Client: The target is a bacterial thioredoxin: MKEQESATADNPLSKALKSKRPVLADFGRGTCIPCKMMQPILEKLQKEYAGKAEVLIIDVGEYAALARKYKIMMIPTQIFFDPSGKEVYRHQGFMPEQDIIAQLKKMGVE

The starting nanobody is: QVQLVESGGRLVQTGGSLRLSCAASGDTERIYLEGWFRQAPGKEREFVAAIEVRSGKTYYADSVAGRFTISRDNAKNTVALQMNSLKPEDTAIYYCAADHISPSFGNQDYWGQGTQVTVSS

Computed backbone of the complex, before any changes:
Amino acid sequence: MKEQESATADNPLSKALKSKRPVLADFGRGTCIPCKMMQPILEKLQKEYAGKAEVLIIDVGEYAALARKYKIMMIPTQIFFDPSGKEVYRHQGFMPEQDIIAQLKKMGVE
Amino acid sequence: QVQLVESGGRLVQTGGSLRLSCAASGDTERIYLEGWFRQAPGKEREFVAAIEVRSGKTYYADSVAGRFTISRDNAKNTVALQMNSLKPEDTAIYYCAADHISPSFGNQDYWGQGTQVTVSS
Repeated sequence: MKEQESATADNPLSKALKSKRPVLADFGRGTCIPCKMMQPILEKLQKEYAGKAEVLIIDVGEYAALARKYKIMMIPTQIFFDPSGKEVYRHQGFMPEQDIIAQLKKMGVE
Repeated sequence: QVQLVESGGRLVQTGGSLRLSCAASGDTERIYLEGWFRQAPGKEREFVAAIEVRSGKTYYADSVAGRFTISRDNAKNTVALQMNSLKPEDTAIYYCAADHISPSFGNQDYWGQGTQVTVSS
């Protein structure tokens, strides 16, 4: 069967990219240890950056076609998009909160 | 397969110190990340500290940063958690954890049986 990416609203990254805000997308799974380390950081940042940046937690098992589209080679992977929807940076593995905040600052987000 | 065995958990008083140890055996060459999680009664398991096997880079939860130190003895395949300035909030079962390198998203994690740390006032 051909793998198809849905054009509906159940693709959280395509929805977030329409926001015209910077986007952080973390691609992972709840069963990998560095993904578990990312989870509380991402939940905190989702709250702190509400209205300023979109912070997404994307399960690669649930969104396998999306993970392939963005060429996710290992988990976790963090991809940063500017307000135009362009990927400007990515990081593989666990990314500390302070490094995430620094990258968002480089992109003009406080 | 990897087996992880924790040791060192006990009762200590507030402000005290304790060192936990975790010995790894089996297919340890593929371990790239080791660490500690903890679970207090009625709470979900939470991250404490981790160390990258090759680089030695360390990571700490905010709640333990500055008080706990993770270290690894590569020759013995052991990881230790030095816990200083203990608080009653640190009371939990502490689990050693390790993750294997995987070429796919099916990363394999391994967990020990846990060691009880109780911090009394």

How do they fit together?

Consultant: All the structures and binding effects I describe are computed, not measured. Numbering runs sequentially along each chain, without an antibody scheme. The nanobody's L33, F37, A97, D99 and D109 surround the target's I33, and D99 hydrogen-bonds to that residue's backbone. Its F47, A50 and Y59 cover the target's M37, while its F105 lies against the target's V60, I72, M74 and I75.

Client: What do D99→W and N107→I do together in CDR3?

Consultant: They are predicted to be strongly deleterious, leaving no reliable pose. D99 touches the target's I33 and P34, and N107 its C32. Replacing both polar side chains with hydrophobic ones may upset this fit, but their effects can't be separated.

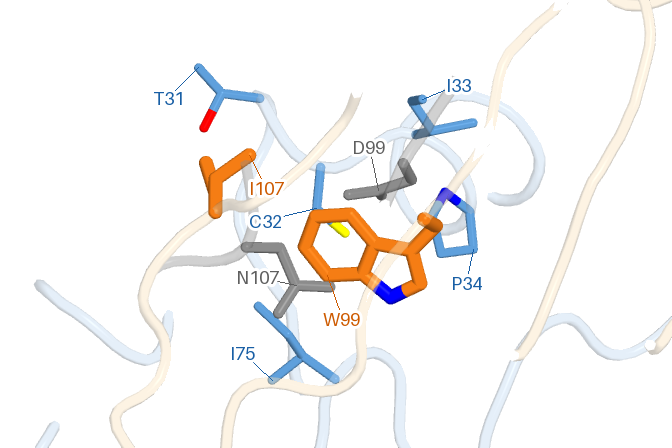
D99→W and N107→I near the target's C32, I33 and P34, with old side chains gray, new ones orange and target residues blue. Throughout, dashed lines are the polar contacts of just the one model drawn; the text goes by what most predictions agree on, which may be fewer bonds.

Client: And L33→R in CDR1?

Consultant: That variant is less likely to bind, by the model, and has no dependable placement. Leucine rests on the target's I33 and P34, a nonpolar surface that probably offers little compensation for burying a charge.

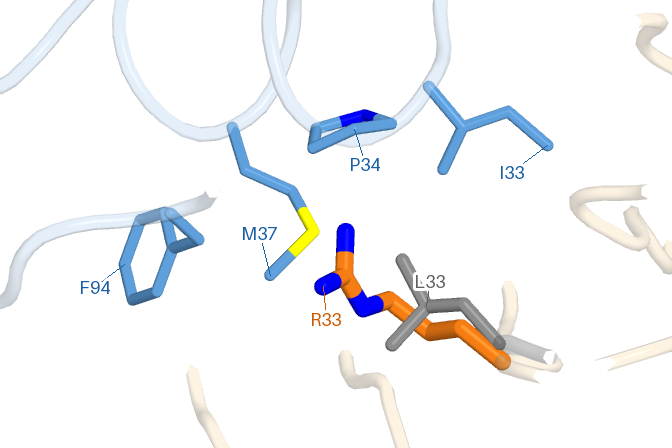
L33→R with the target's I33, P34, M37 and F94.

Client: How about E52→F in CDR2 with I101→R in CDR3?

Consultant: The pair is predicted to be beneficial and becomes the incumbent, our best design so far. Neither old residue has a steady contact, whereas F52 grazes the target's F94 and R101 its M74. An aromatic ring plausibly suits F94 better than an acid does, though such light contacts don't reveal which edit helps.

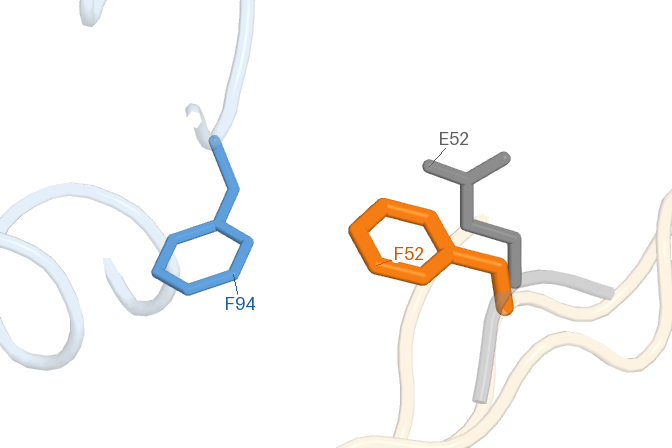
E52→F beside the target's F94.

Client: What about D109→S in CDR3?

Consultant: It is predicted to be neutral, so D109 stays. Aspartate sits against the target's T31 and I33; serine keeps the I33 contact and hydrogen-bonds to the T31 backbone. The negative charge appears dispensable.

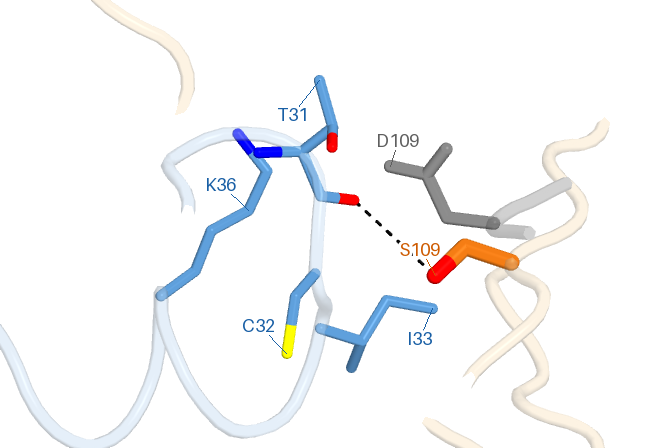
D109→S near the target's T31, C32, I33 and K36.

Client: Suppose we combine L33→H and D99→N?

Consultant: That is predicted to destabilize the complex severely, and no trustworthy pose emerges. Both original residues contact the target's I33 and P34. Histidine makes that lining more polar, while asparagine may weaken the bond to the I33 backbone. Either could be responsible.

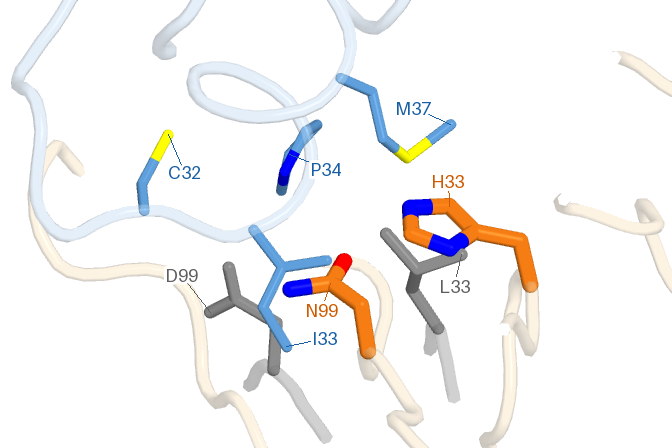
L33→H and D99→N with the target's C32, I33, P34 and M37.

Client: And D99→V with D109→T?

Consultant: By the model, this variant is far less likely to bind, and its position is uncertain. Both aspartates flank the target's I33. Valine's side chain can't hydrogen-bond, and both replacements branch close to the backbone, which might strain CDR3.

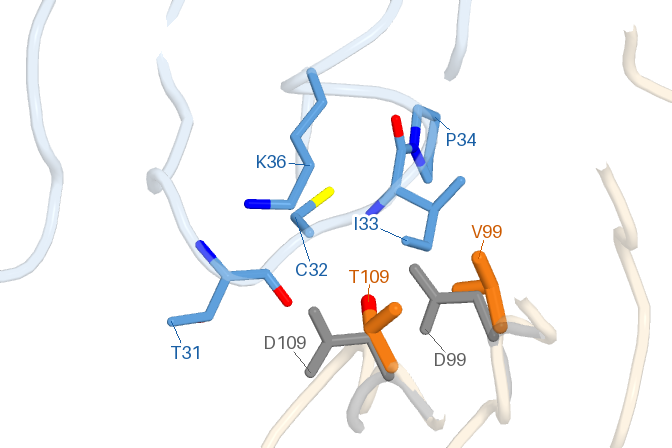
D99→V and D109→T, laid onto the earlier design's pose, near the target's T31, I33 and P34.

Client: What happens with Y59→M in CDR2 and N107→M?

Consultant: The prediction is strongly deleterious, with no settled pose. In the incumbent, Y59 spans the target's M37, F94 and P96, and N107 hydrogen-bonds to the backbone of the target's I75. Flexible methionines probably replace neither the flat ring nor the amide well.

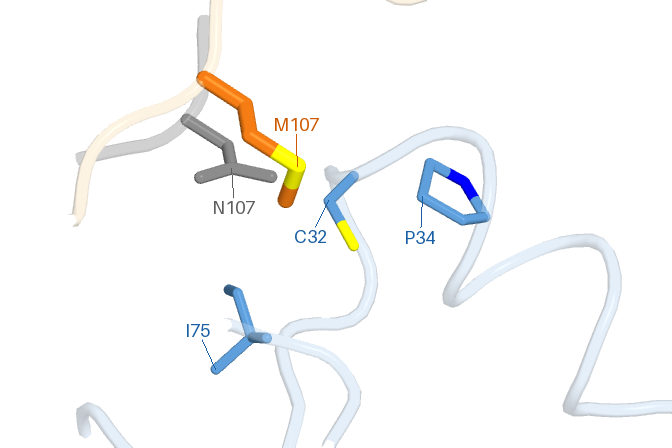
N107→M near the target's C32, P34 and I75.

Client: How do S104→G and F105→Y fare in CDR3?

Consultant: Together they are predicted to stabilize the complex, and both carry forward. Y105 retains phenylalanine's contacts with the target's V60, A67, I72 and I75. It adds a hydrogen bond to the I72 backbone, and its own backbone bonds to the target's R29. Serine only brushes the target's M73, while glycine also skims M74 and I75, perhaps letting the loop settle closer. This variant alone can't divide the credit.

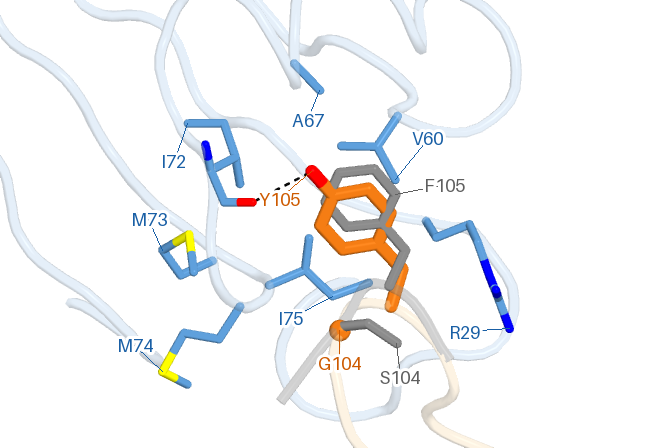
S104→G and F105→Y among the target's R29, V60, I72, M73 and I75.

Client: What about A50→I and Y59→F in CDR2?

Consultant: They are predicted to destabilize the complex greatly. Isoleucine touches the target's M37 as alanine does, but F59 loses that contact, keeping only the target's F94 and P96. Extra bulk at position 50 may crowd the site, though the missing hydroxyl could also matter.

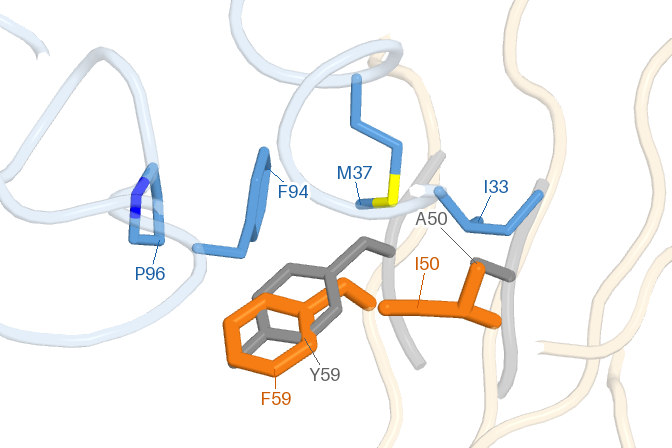
A50→I and Y59→F with the target's I33, M37, F94 and P96.

Client: And D99→Y with G106→E in CDR3?

Consultant: The predicted effect is neutral, so the incumbent stands. Y99 still touches the target's I33 and P34 but loses the I33 backbone bond, which the nanobody's D109 picks up. E106 gives up glycine's faint contact with the target's R29. Elsewhere, R101 gains contact with the target's M74, while L33, Y59 and Y105 each lose one. These changes may offset each other, and D99 is evidently replaceable in this setting.

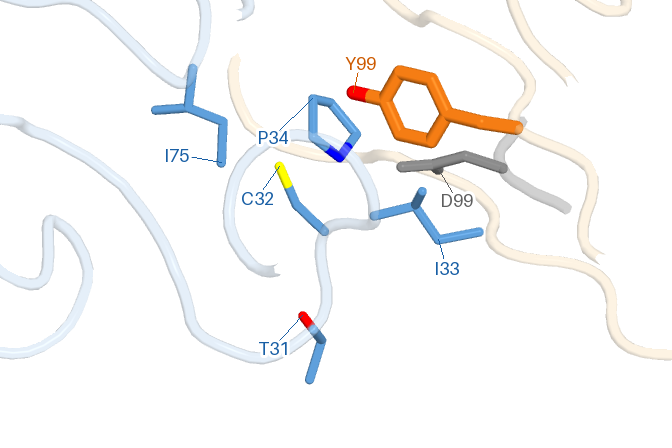
D99→Y near the target's C32, I33 and P34.

Client: What does G104→A do?

Consultant: It is predicted to be highly deleterious. Glycine's light contacts with the target's M73, M74 and I75 disappear. Farther off, the nanobody's L33 loses the target's I33, Y59 loses M37, and D99 loses its backbone bond. I infer that the loop needs glycine's small size or backbone freedom to seat well.

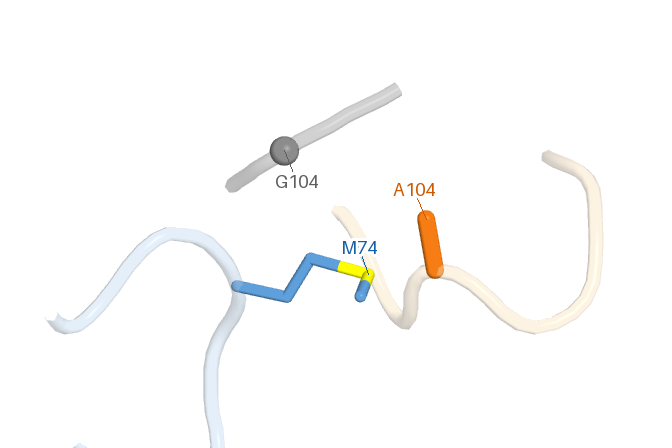
G104→A near the target's M74, with the old binder laid onto the new pose.

Client: How about D109→P?

Consultant: This variant is more likely to bind, by the model, and takes over as incumbent. Proline touches the target's T31 and I33 just as aspartate does, so the contacts don't explain the gain. Its nonpolar ring may suit I33 or stiffen CDR3 in a useful shape.

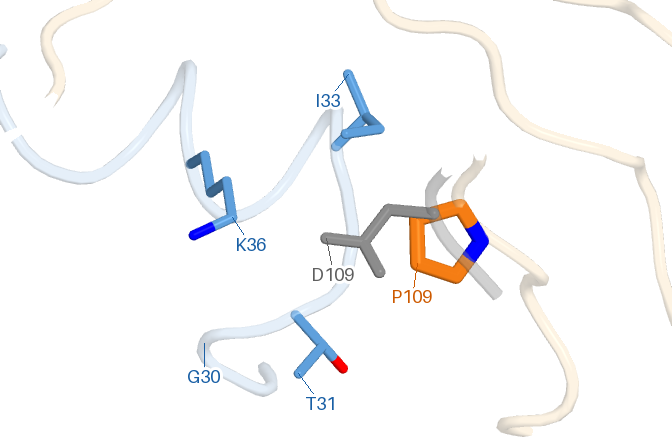
D109→P with the target's G30, T31, I33 and K36.

Client: And T58→K in CDR2?

Consultant: No real change is predicted, and T58 remains. Neither side chain makes steady contact with the target, so the added charge presumably just meets solvent.

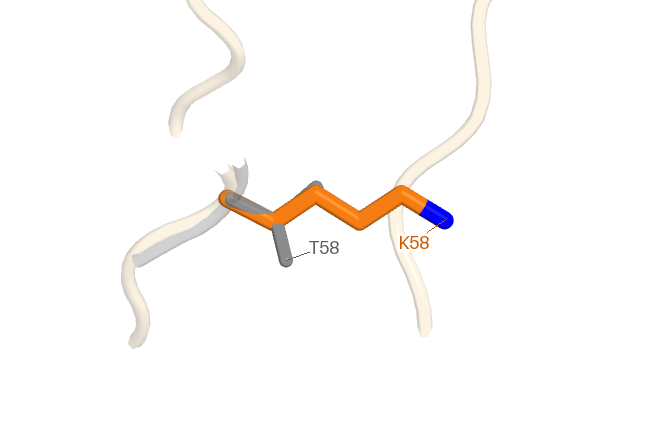
T58→K, with no target residue close enough to draw.

Client: What comes of Y59→W with P109→N?

Consultant: A large destabilization of the complex is predicted. Tryptophan keeps tyrosine's contacts with the target's M37, F94 and P96. Asparagine stays on the target's I33 and hydrogen-bonds to the T31 backbone, as serine does there. These contacts hardly account for the drop; lost proline rigidity or an oversized ring might.

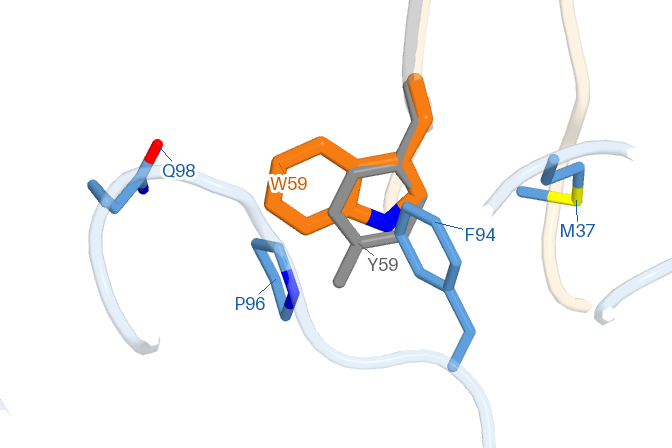
Y59→W against the target's M37, F94, P96 and Q98.

Client: What if we revert Y105→F?

Consultant: That is predicted to be neutral, and the incumbent keeps tyrosine. Phenylalanine still meets the target's V60, I72 and I75, but without the I72 backbone bond. The ring therefore seems to matter more than the hydroxyl, suggesting that G104 supplies much of the earlier pair's benefit.

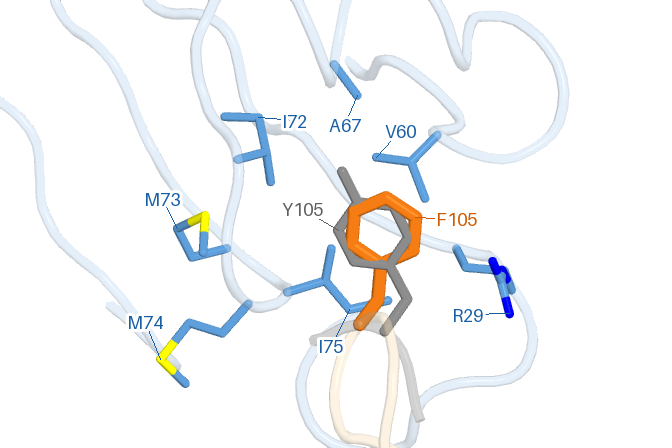
Y105→F among the target's V60, I72 and I75.

Client: And Y59→F with N107→Q?

Consultant: The model makes this variant less likely to bind. F59 keeps the target's M37, F94 and P96 this time. Where asparagine only skims the target's C32, P34 and I75, glutamine presses on C32 and bonds to the I75 backbone. Yet the nanobody's P109 loses the target's T31. The longer amide may displace CDR3, or Y59's hydroxyl may matter in a way the contacts don't show.

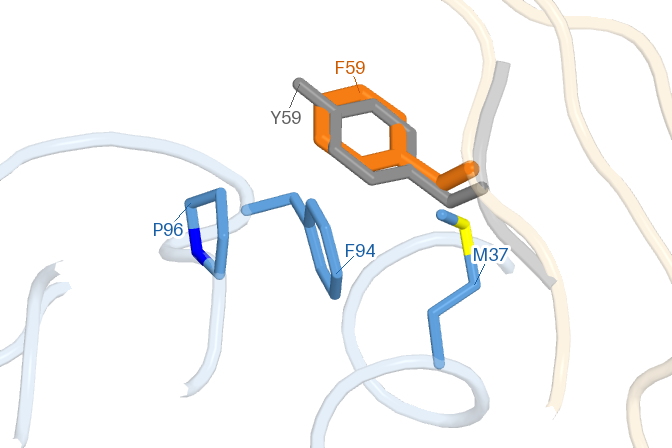
Y59→F with the target's M37, F94 and P96.

Client: Which design is best overall?

Consultant: The incumbent carrying E52→F, I101→R, S104→G, F105→Y and D109→P is far more likely to bind than the start, by the model, with a confidently predicted interface.

Its sequence is: QVQLVESGGRLVQTGGSLRLSCAASGDTERIYLEGWFRQAPGKEREFVAAIFVRSGKTYYADSVAGRFTISRDNAKNTVALQMNSLKPEDTAIYYCAADHRSPGYGNQPYWGQGTQVTVSS

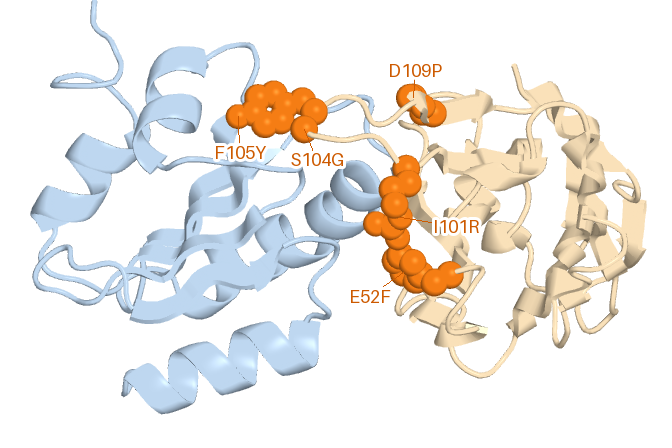
The final complex, target pale blue and nanobody pale orange, with side chains that differ from the start as orange spheres.

Client: So what does this target want from a binder?

Consultant: The predictions favor a largely nonpolar cradle for the target's helical I33, P34 and M37. The nanobody supplies it through L33, A50, A97, P109 and the framework aromatics F37, F47 and W111, with D99 bonding to the I33 backbone. Its F52 and Y59 rings cover the target's F94, and Y59 also reaches M37 and P96.

On the target's V60, I72 and I75, the predictions favor an aromatic at binder position 105, either tyrosine or phenylalanine. It should follow G104, whose backbone bonds to that of the target's M73 in the final design. At the rim, the nanobody's D62 forms a salt bridge with the target's K44 but also lies near the like-charged E97; no variant tests it.

The clearest things to avoid are arginine at binder position 33 and even a methyl group at 104. Keeping A50, Y59 and N107 looks prudent, although the evidence comes only from paired edits. An extra hydrogen bond is not enough by itself: the predictions favor side chains that preserve the fit of the whole interface.